The target is 8-oxo-dGTP diphosphatase.

Target sequence: MCTKSSLLLVVACALLDQDNRVLLAERPQGKSLAGLWEFPGGKIEQGETPEASLIRELEEELGIYVQQNDLHPLTFASYSYETFHLLMPFYICRRYEGIPQGREGQNLQWVFISDFGQYSMPDADKPLVEVLKNFLL

Starting binder sequence: GKIKEISFDTKSELFRELIELALEYGIEAEDLKQLKRAQKKMFEQNPYVVYAENPKKNIALLFGAKTEKSAKKLADKFEAQGYEVEIFKRKKLQ

Structure prediction before any mutation:
């Protein structure tokens, strides 16, 4: 008997600096997966494009401003969980205005992709790291 | 090799697994349209695209690569982890 009840649409971004370091955000205490480091992003709201959702999330979470043409899709990921299914478009972004700040209490770290092994990440993000390594290195 | 050439007909073949899953879960038509457009942009911006799935982990990925070498390197890594992998090369228009 199929018990899956919902589809979750999420967008995320590898935000890169001039040295090809990637911005990771640590989940704050009191949230699910607290203490894990992840790519910035969030839920795609009904009727939003993935790019518009990412632009909105980057402003809300980090206080930066990104233009749609500077978001380059790298991966589309599909994860089947017991009670829901997750679809996640994943982007690379090298151009933005502002300096990222953790506006929702998250800690931020610019990390070389070769150092990602030092950071605890959700299992769902680990295949994205492999794709990103191949793209950058 | 494992590399299949495709044209820019993005409506069916490379998106099938993700589209069928989204339809199964009742995705709204406008959201599906936007996901298809985002996937088309990925194929337009990447000369190679790799499809990898792992039924034991319930994971499927569609990702871009710049060169044949990097596509094959990624494919080998995912195959070593138990994924079934296909590589697609974008056909040149002329």

All structures and binding effects described here are computational predictions, and none has been measured.

With Tyr25His + Lys66Glu, the binder likely ranks alongside the starting design, which remains the reference. Tyr25, in the binder's first helix, lies against target Lys4, Ser6, Leu7 and His85. The smaller histidine ring keeps His85 and meets Ser5 in place of the others. Loop residue Lys66 only grazes target Phe135, and the glutamate has no lasting contact, so the charge reversal probably falls outside the working interface.

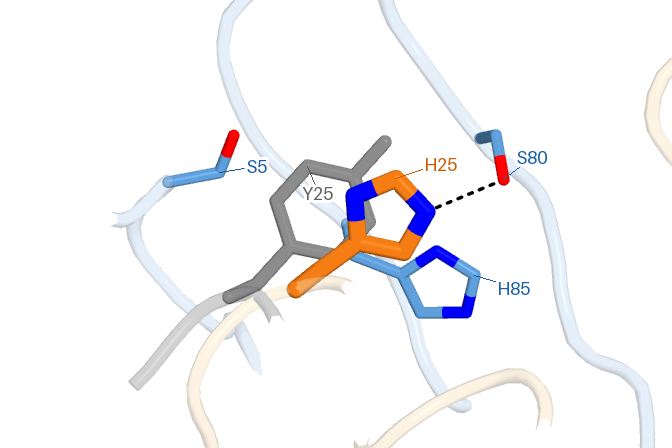
Tyr25His near target Ser5, Ser80 and His85, with the old binder laid onto the new pose, the old side chain gray, the new one orange and target residues blue. Each close-up shows one of several predicted models, with close polar atoms joined by dashes; only those that persist from model to model count as bonds in the text.

Our model suggests that Ala22Tyr + Ile27Val does not appreciably affect recognition of the target, and the reference stays. Binder position 22, in the first helix, makes no persistent contact as either alanine or tyrosine. In the following loop, valine meets target Leu7 just as isoleucine does, so a shorter branched side chain appears sufficient there.

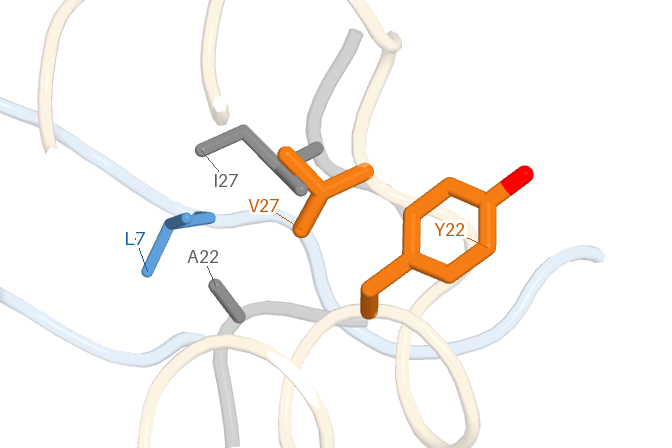
Ile27Val and Ala22Tyr with target Leu7, the old binder laid onto the new pose.

Following Ile59Tyr, the complex is predicted to be about equally stable, and the mutation is not kept. Position 59 belongs to the binder's third strand, which pairs with a target strand through backbone hydrogen bonds. Isoleucine touches target Tyr79. Tyrosine also reaches Ala77, Ala124 and Pro127 and forms a hydrogen bond to the Ala124 backbone, while binder Asn58 loses its side-chain contact with target Ser80. The broader footprint brings no evident net gain.

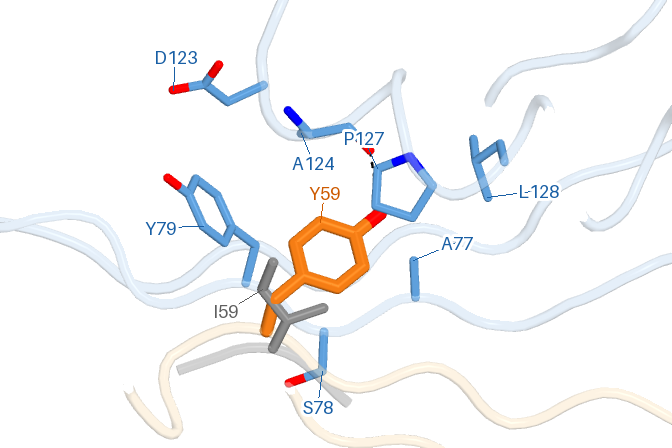
Ile59Tyr among target Ala77, Ser78, Tyr79, Asp123, Ala124, Pro127 and Leu128.

Once the Leu18Val + Gly64Pro variant is adopted, the binder is expected to bind much as before, so the reference is unchanged. Leu18, in the first helix, skims target Phe76 and Leu87, and valine skims only Leu87. Gly64, in the third strand, makes a backbone hydrogen bond with target Leu74. Proline, which has no amide hydrogen, loses that bond. This end of the strand pairing seems to be forgiving.

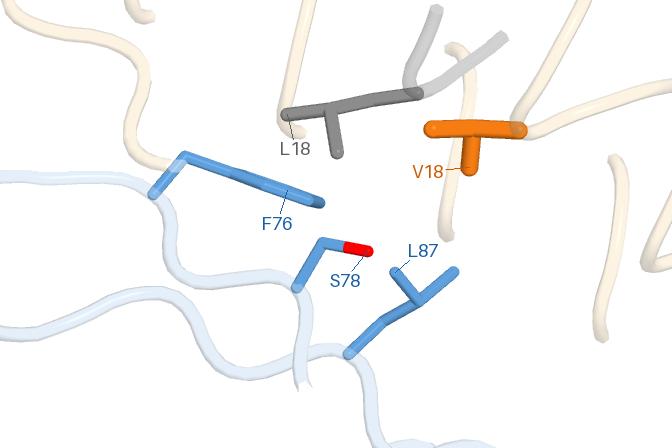
Leu18Val near target Phe76, Ser78 and Leu87.

The Asp31Gln variant is set against the reference, and its predicted binding is far superior. It becomes the new reference. Asp31, in the second helix, forms a hydrogen bond to the backbone of target Gly47, whereas glutamine rests against target Leu9. Binder Leu21 and Leu35 also gain contacts with target Leu7 and Leu87, respectively. The nearby target loop carries Glu45 and Glu48, so a plausible reading is that the mutation removes a negative charge from acidic surroundings while supplying a longer side chain that can reach nonpolar surface.

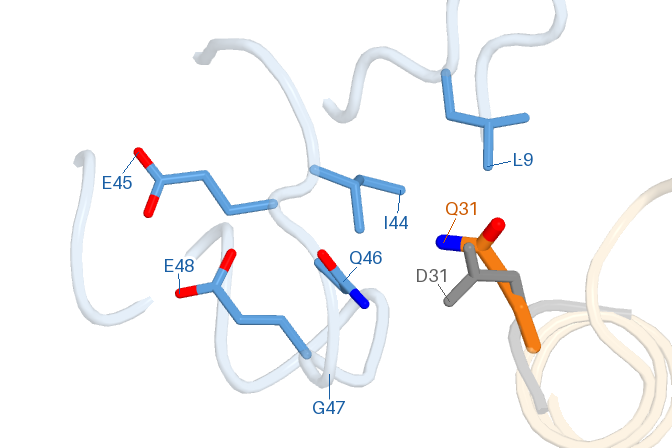
Asp31Gln beside target Leu9 and the stretch from Ile44 to Glu48.

The modelled interaction between the target and the Tyr25Gln variant suffers greatly, and the Asp31Gln design remains the reference. Of the tyrosine's partners on the target, glutamine retains His85 but loses Lys4, Ser6 and Leu7. Along the same helix, Glu17 loses a hydrogen bond to target Ser78, and Leu21 parts from target Leu7. Since histidine was tolerated here in the first step, the site seems to need a flat ring, which a flexible amide cannot imitate.

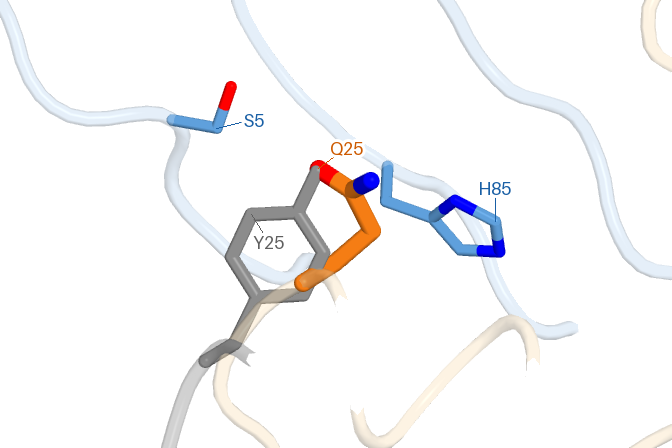
Tyr25Gln near target Ser5 and His85, with the old binder laid onto the new pose.

With Leu74Tyr, the binder likely ranks level with the reference, and the mutation is set aside. The binder's Leu74, in its third helix, touches Val131 and Asn134 on a target helix. Tyrosine keeps only Asn134. In the strand pairing, binder Gly64 loses its hydrogen bond while binder Leu62 gains a backbone hydrogen bond to target Thr75. The larger ring apparently fits but offers no advantage.

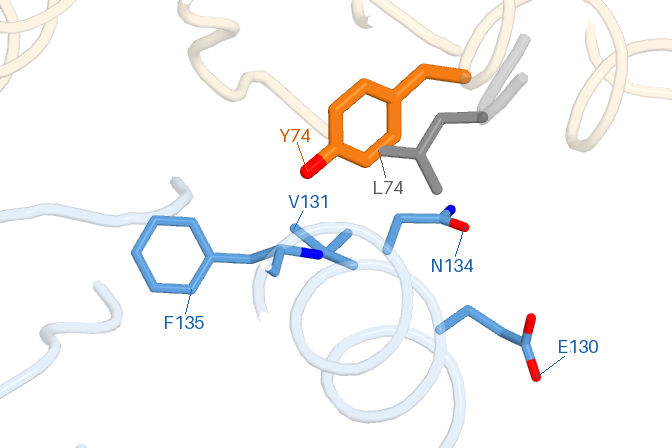
Binder Leu74Tyr beside target Glu130, Val131, Asn134 and Phe135.

Our model suggests that Leu74Lys also leaves recognition of the target essentially unaltered, so the reference stands. Lysine gives up the leucine's contacts with Val131 and Asn134 and finds no stable partner, even with target Glu130 nearby. Binder Leu61 now touches Val131. Because aliphatic, aromatic and charged residues perform alike, binder position 74 probably contributes little.

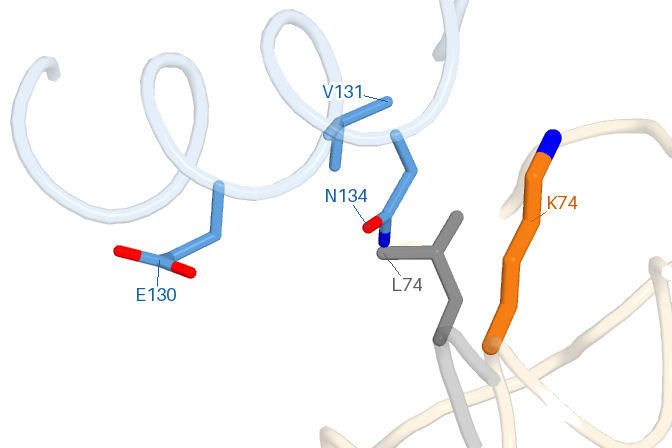
Binder Leu74Lys near target Glu130, Val131 and Asn134.

Following Gln39Ala, the complex is predicted to be much less stable, and the glutamine is retained. Gln39, in the second helix, lies against target Phe76, and alanine has no persistent contact in this model. Binder Leu35 comes into contact with Phe76, while Lys41 loses a hydrogen bond to the backbone of target Leu71. Although glutamine is polar, its methylene groups and planar amide can cover an aromatic ring, and a methyl group is probably a poor substitute.

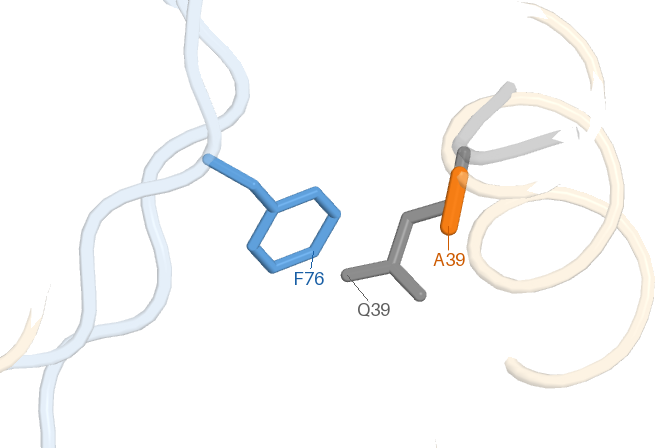
Gln39Ala beside target Phe76.

Once the Tyr25Phe + Ala60Ser variant is adopted, the binder is expected to bind more tightly, and this design, still carrying Asp31Gln, becomes the reference. Phenylalanine preserves the tyrosine's contacts with target Lys4, Ser6, Leu7 and His85, which suggests that the hydroxyl is dispensable. In the third strand, Ser60 makes the same backbone pairing with target Ser78 as alanine. Elsewhere, binder Leu21 and Leu35 lose their contacts with target Leu7 and Leu87. The contacts do not explain the gain, and neither mutation can be credited alone.

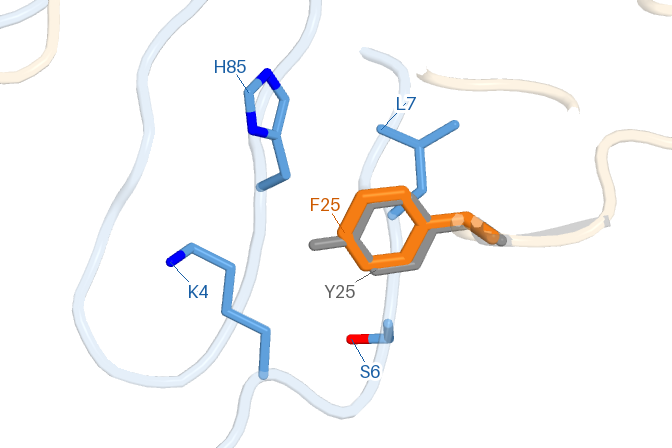
Tyr25Phe against target Lys4, Ser6, Leu7 and His85.

The Leu18Phe variant is compared with the reference, and its computed binding is far inferior, so leucine stays. Where leucine only brushes target Leu87, phenylalanine presses against Phe76, Ser78 and Leu87. Its neighbors, however, lose their hold: binder Glu17 on target Ser78, Leu21 on Leu87, and Leu35 on Leu9. The smaller valine was tolerated earlier, so the likely problem is bulk, with the ring wedging into space that the surrounding side chains need.

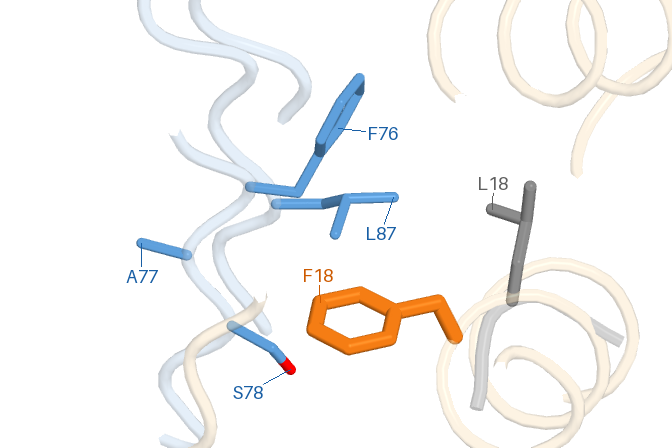
Leu18Phe against target Phe76, Ala77, Ser78 and Leu87.

The predicted interaction between the target and the Leu21Lys + Ile59Val variant suffers severely, and both mutations are dropped. Leu21, in the first helix, spans target His85 and Leu87, but lysine keeps only His85. In the strand, Val59 keeps target Tyr79 and falls short of Pro127, which isoleucine touches in the reference. The hydrogen bond from binder Glu17 to target Ser78 again disappears. A charge placed beside nonpolar Leu87 is a reasonable suspect, though this step does not separate the two mutations.

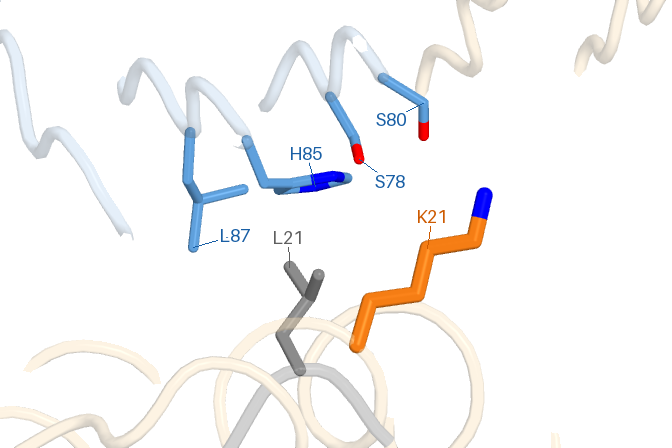
Leu21Lys near target Ser78, Ser80, His85 and Leu87.

With Lys73Arg, the binder likely ranks about even with the reference, which is kept. Lys73, in the third helix, makes only glancing contact with target Asn134, and arginine turns this into a hydrogen bond. Such a bond at the rim of an interface competes with water, which may be why it yields no clear benefit.

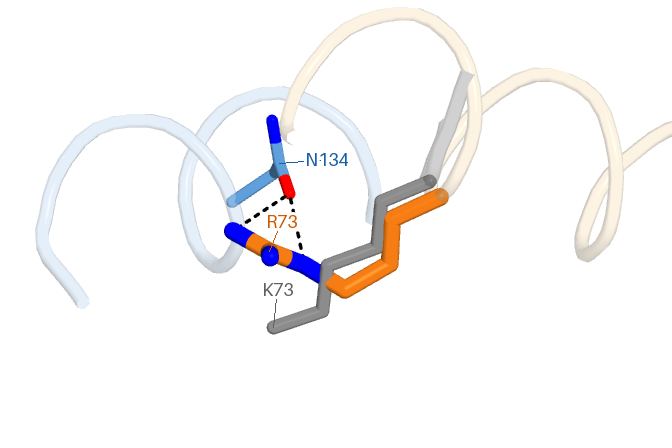
Lys73Arg beside target Asn134.

Our model suggests that Ala38Thr + Gln39Ala hinders recognition of the target, and the pair is not carried forward. Ala38, in the second helix, lightly touches target Pro50, Glu51, Pro73, Phe76 and Tyr91. Threonine fills this space more closely, forming a hydrogen bond to Glu51 and resting against Pro73, Phe76 and Tyr91. Ala39 does touch Phe76 here, though with less surface to offer than glutamine. The setback is milder than for Gln39Ala alone, which hints that threonine compensates in part, but the two steps start from different references.

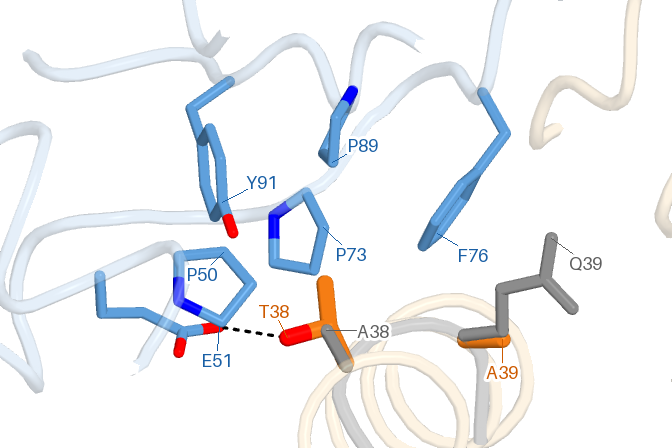
Ala38Thr and Gln39Ala among target Pro50, Glu51, Pro73, Phe76, Pro89 and Tyr91.

Following Phe25His + Gln39Ala, the complex is predicted to be far less stable, and the reference is unchanged. Histidine keeps target Ser6, Leu7 and His85 and exchanges Lys4 for Ser5. Ala39 again touches Phe76, while binder Glu17, Leu21 and Gln34 lose their respective contacts with target Ser78, Leu87 and Thr49. Gln39Ala was very costly by itself, so it could account for the result, and the share due to histidine is unresolved.

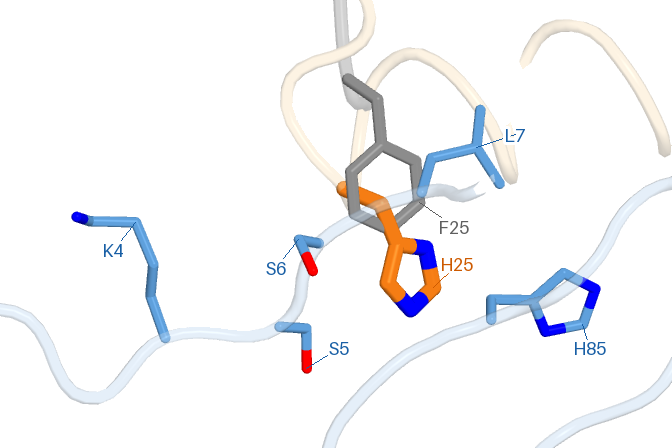
Phe25His near target Lys4, Ser5, Ser6, Leu7 and His85.

Once the Gln34Glu variant is adopted, the binder is expected to bind about as before, and the reference stays. Position 34, in the second helix, rests against target Thr49 as either glutamine or glutamate. The two are nearly identical in shape, and the added charge seems to be tolerated. Any penalty for an acidic residue at position 31 therefore appears to be local.

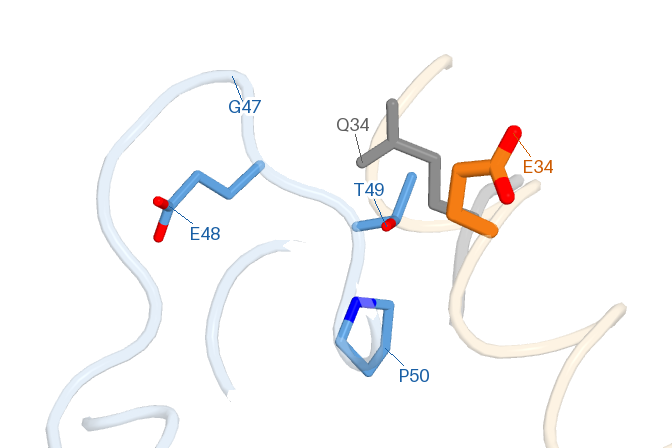
Gln34Glu beside target Gly47, Glu48, Thr49 and Pro50.

The best design overall carries Tyr25Phe + Asp31Gln + Ala60Ser. It is predicted to bind far better than the starting design, and its interface is modelled with confidence.

Final binder sequence: GKIKEISFDTKSELFRELIELALEFGIEAEQLKQLKRAQKKMFEQNPYVVYAENPKKNISLLFGAKTEKSAKKLADKFEAQGYEVEIFKRKKLQ

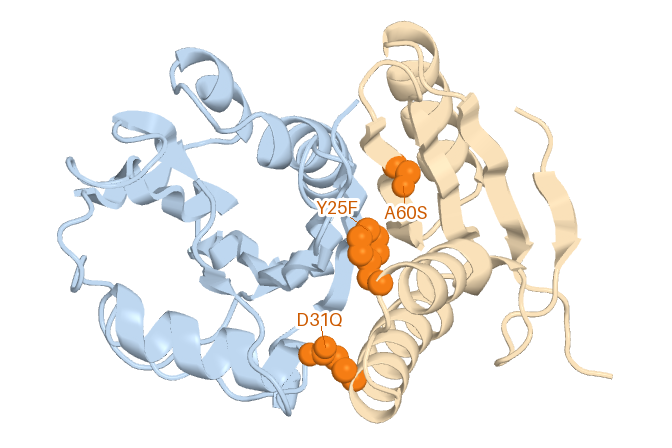
The whole final complex, with the target pale blue, the binder pale orange and the side chains that differ from the start as orange spheres.

The predictions favor a binder that pairs a strand with the target and covers the neighboring surface with helices. Binder Asn58, Ser60, Leu62 and Gly64 make backbone hydrogen bonds with target Ser80, Ser78, Phe76 and Leu74, although the Gly64 bond appears expendable. Between them, nonpolar Ile59, Leu61 and Phe63 cover target Thr75, Ala77, Tyr79, Pro127 and Val131, and binder Met42 lies across target residues 73 to 76.

The clearest predicted preferences lie in the first two helices. Position 25 favors an aromatic ring against target Leu7 and His85, with phenylalanine in the best design. Position 31 favors neutral glutamine reaching target Leu9, and position 39 favors glutamine over alanine against target Phe76. Position 21 is best left as leucine beside target His85 and Leu87, and position 18 as a modest aliphatic residue. The hydrogen bond from binder Glu17 to target Ser78 vanishes in several of the poorest variants and seems worth preserving, although Glu17 itself is never mutated.

The models argue against aspartate at binder position 31, glutamine at 25, a bulky ring at 18, alanine at 39 and, less certainly, lysine at 21. Positions 22, 27, 34, 66, 73 and 74 tolerate the substitutions tried, and added contacts at 59 or 73 bring no clear gain in predicted binding.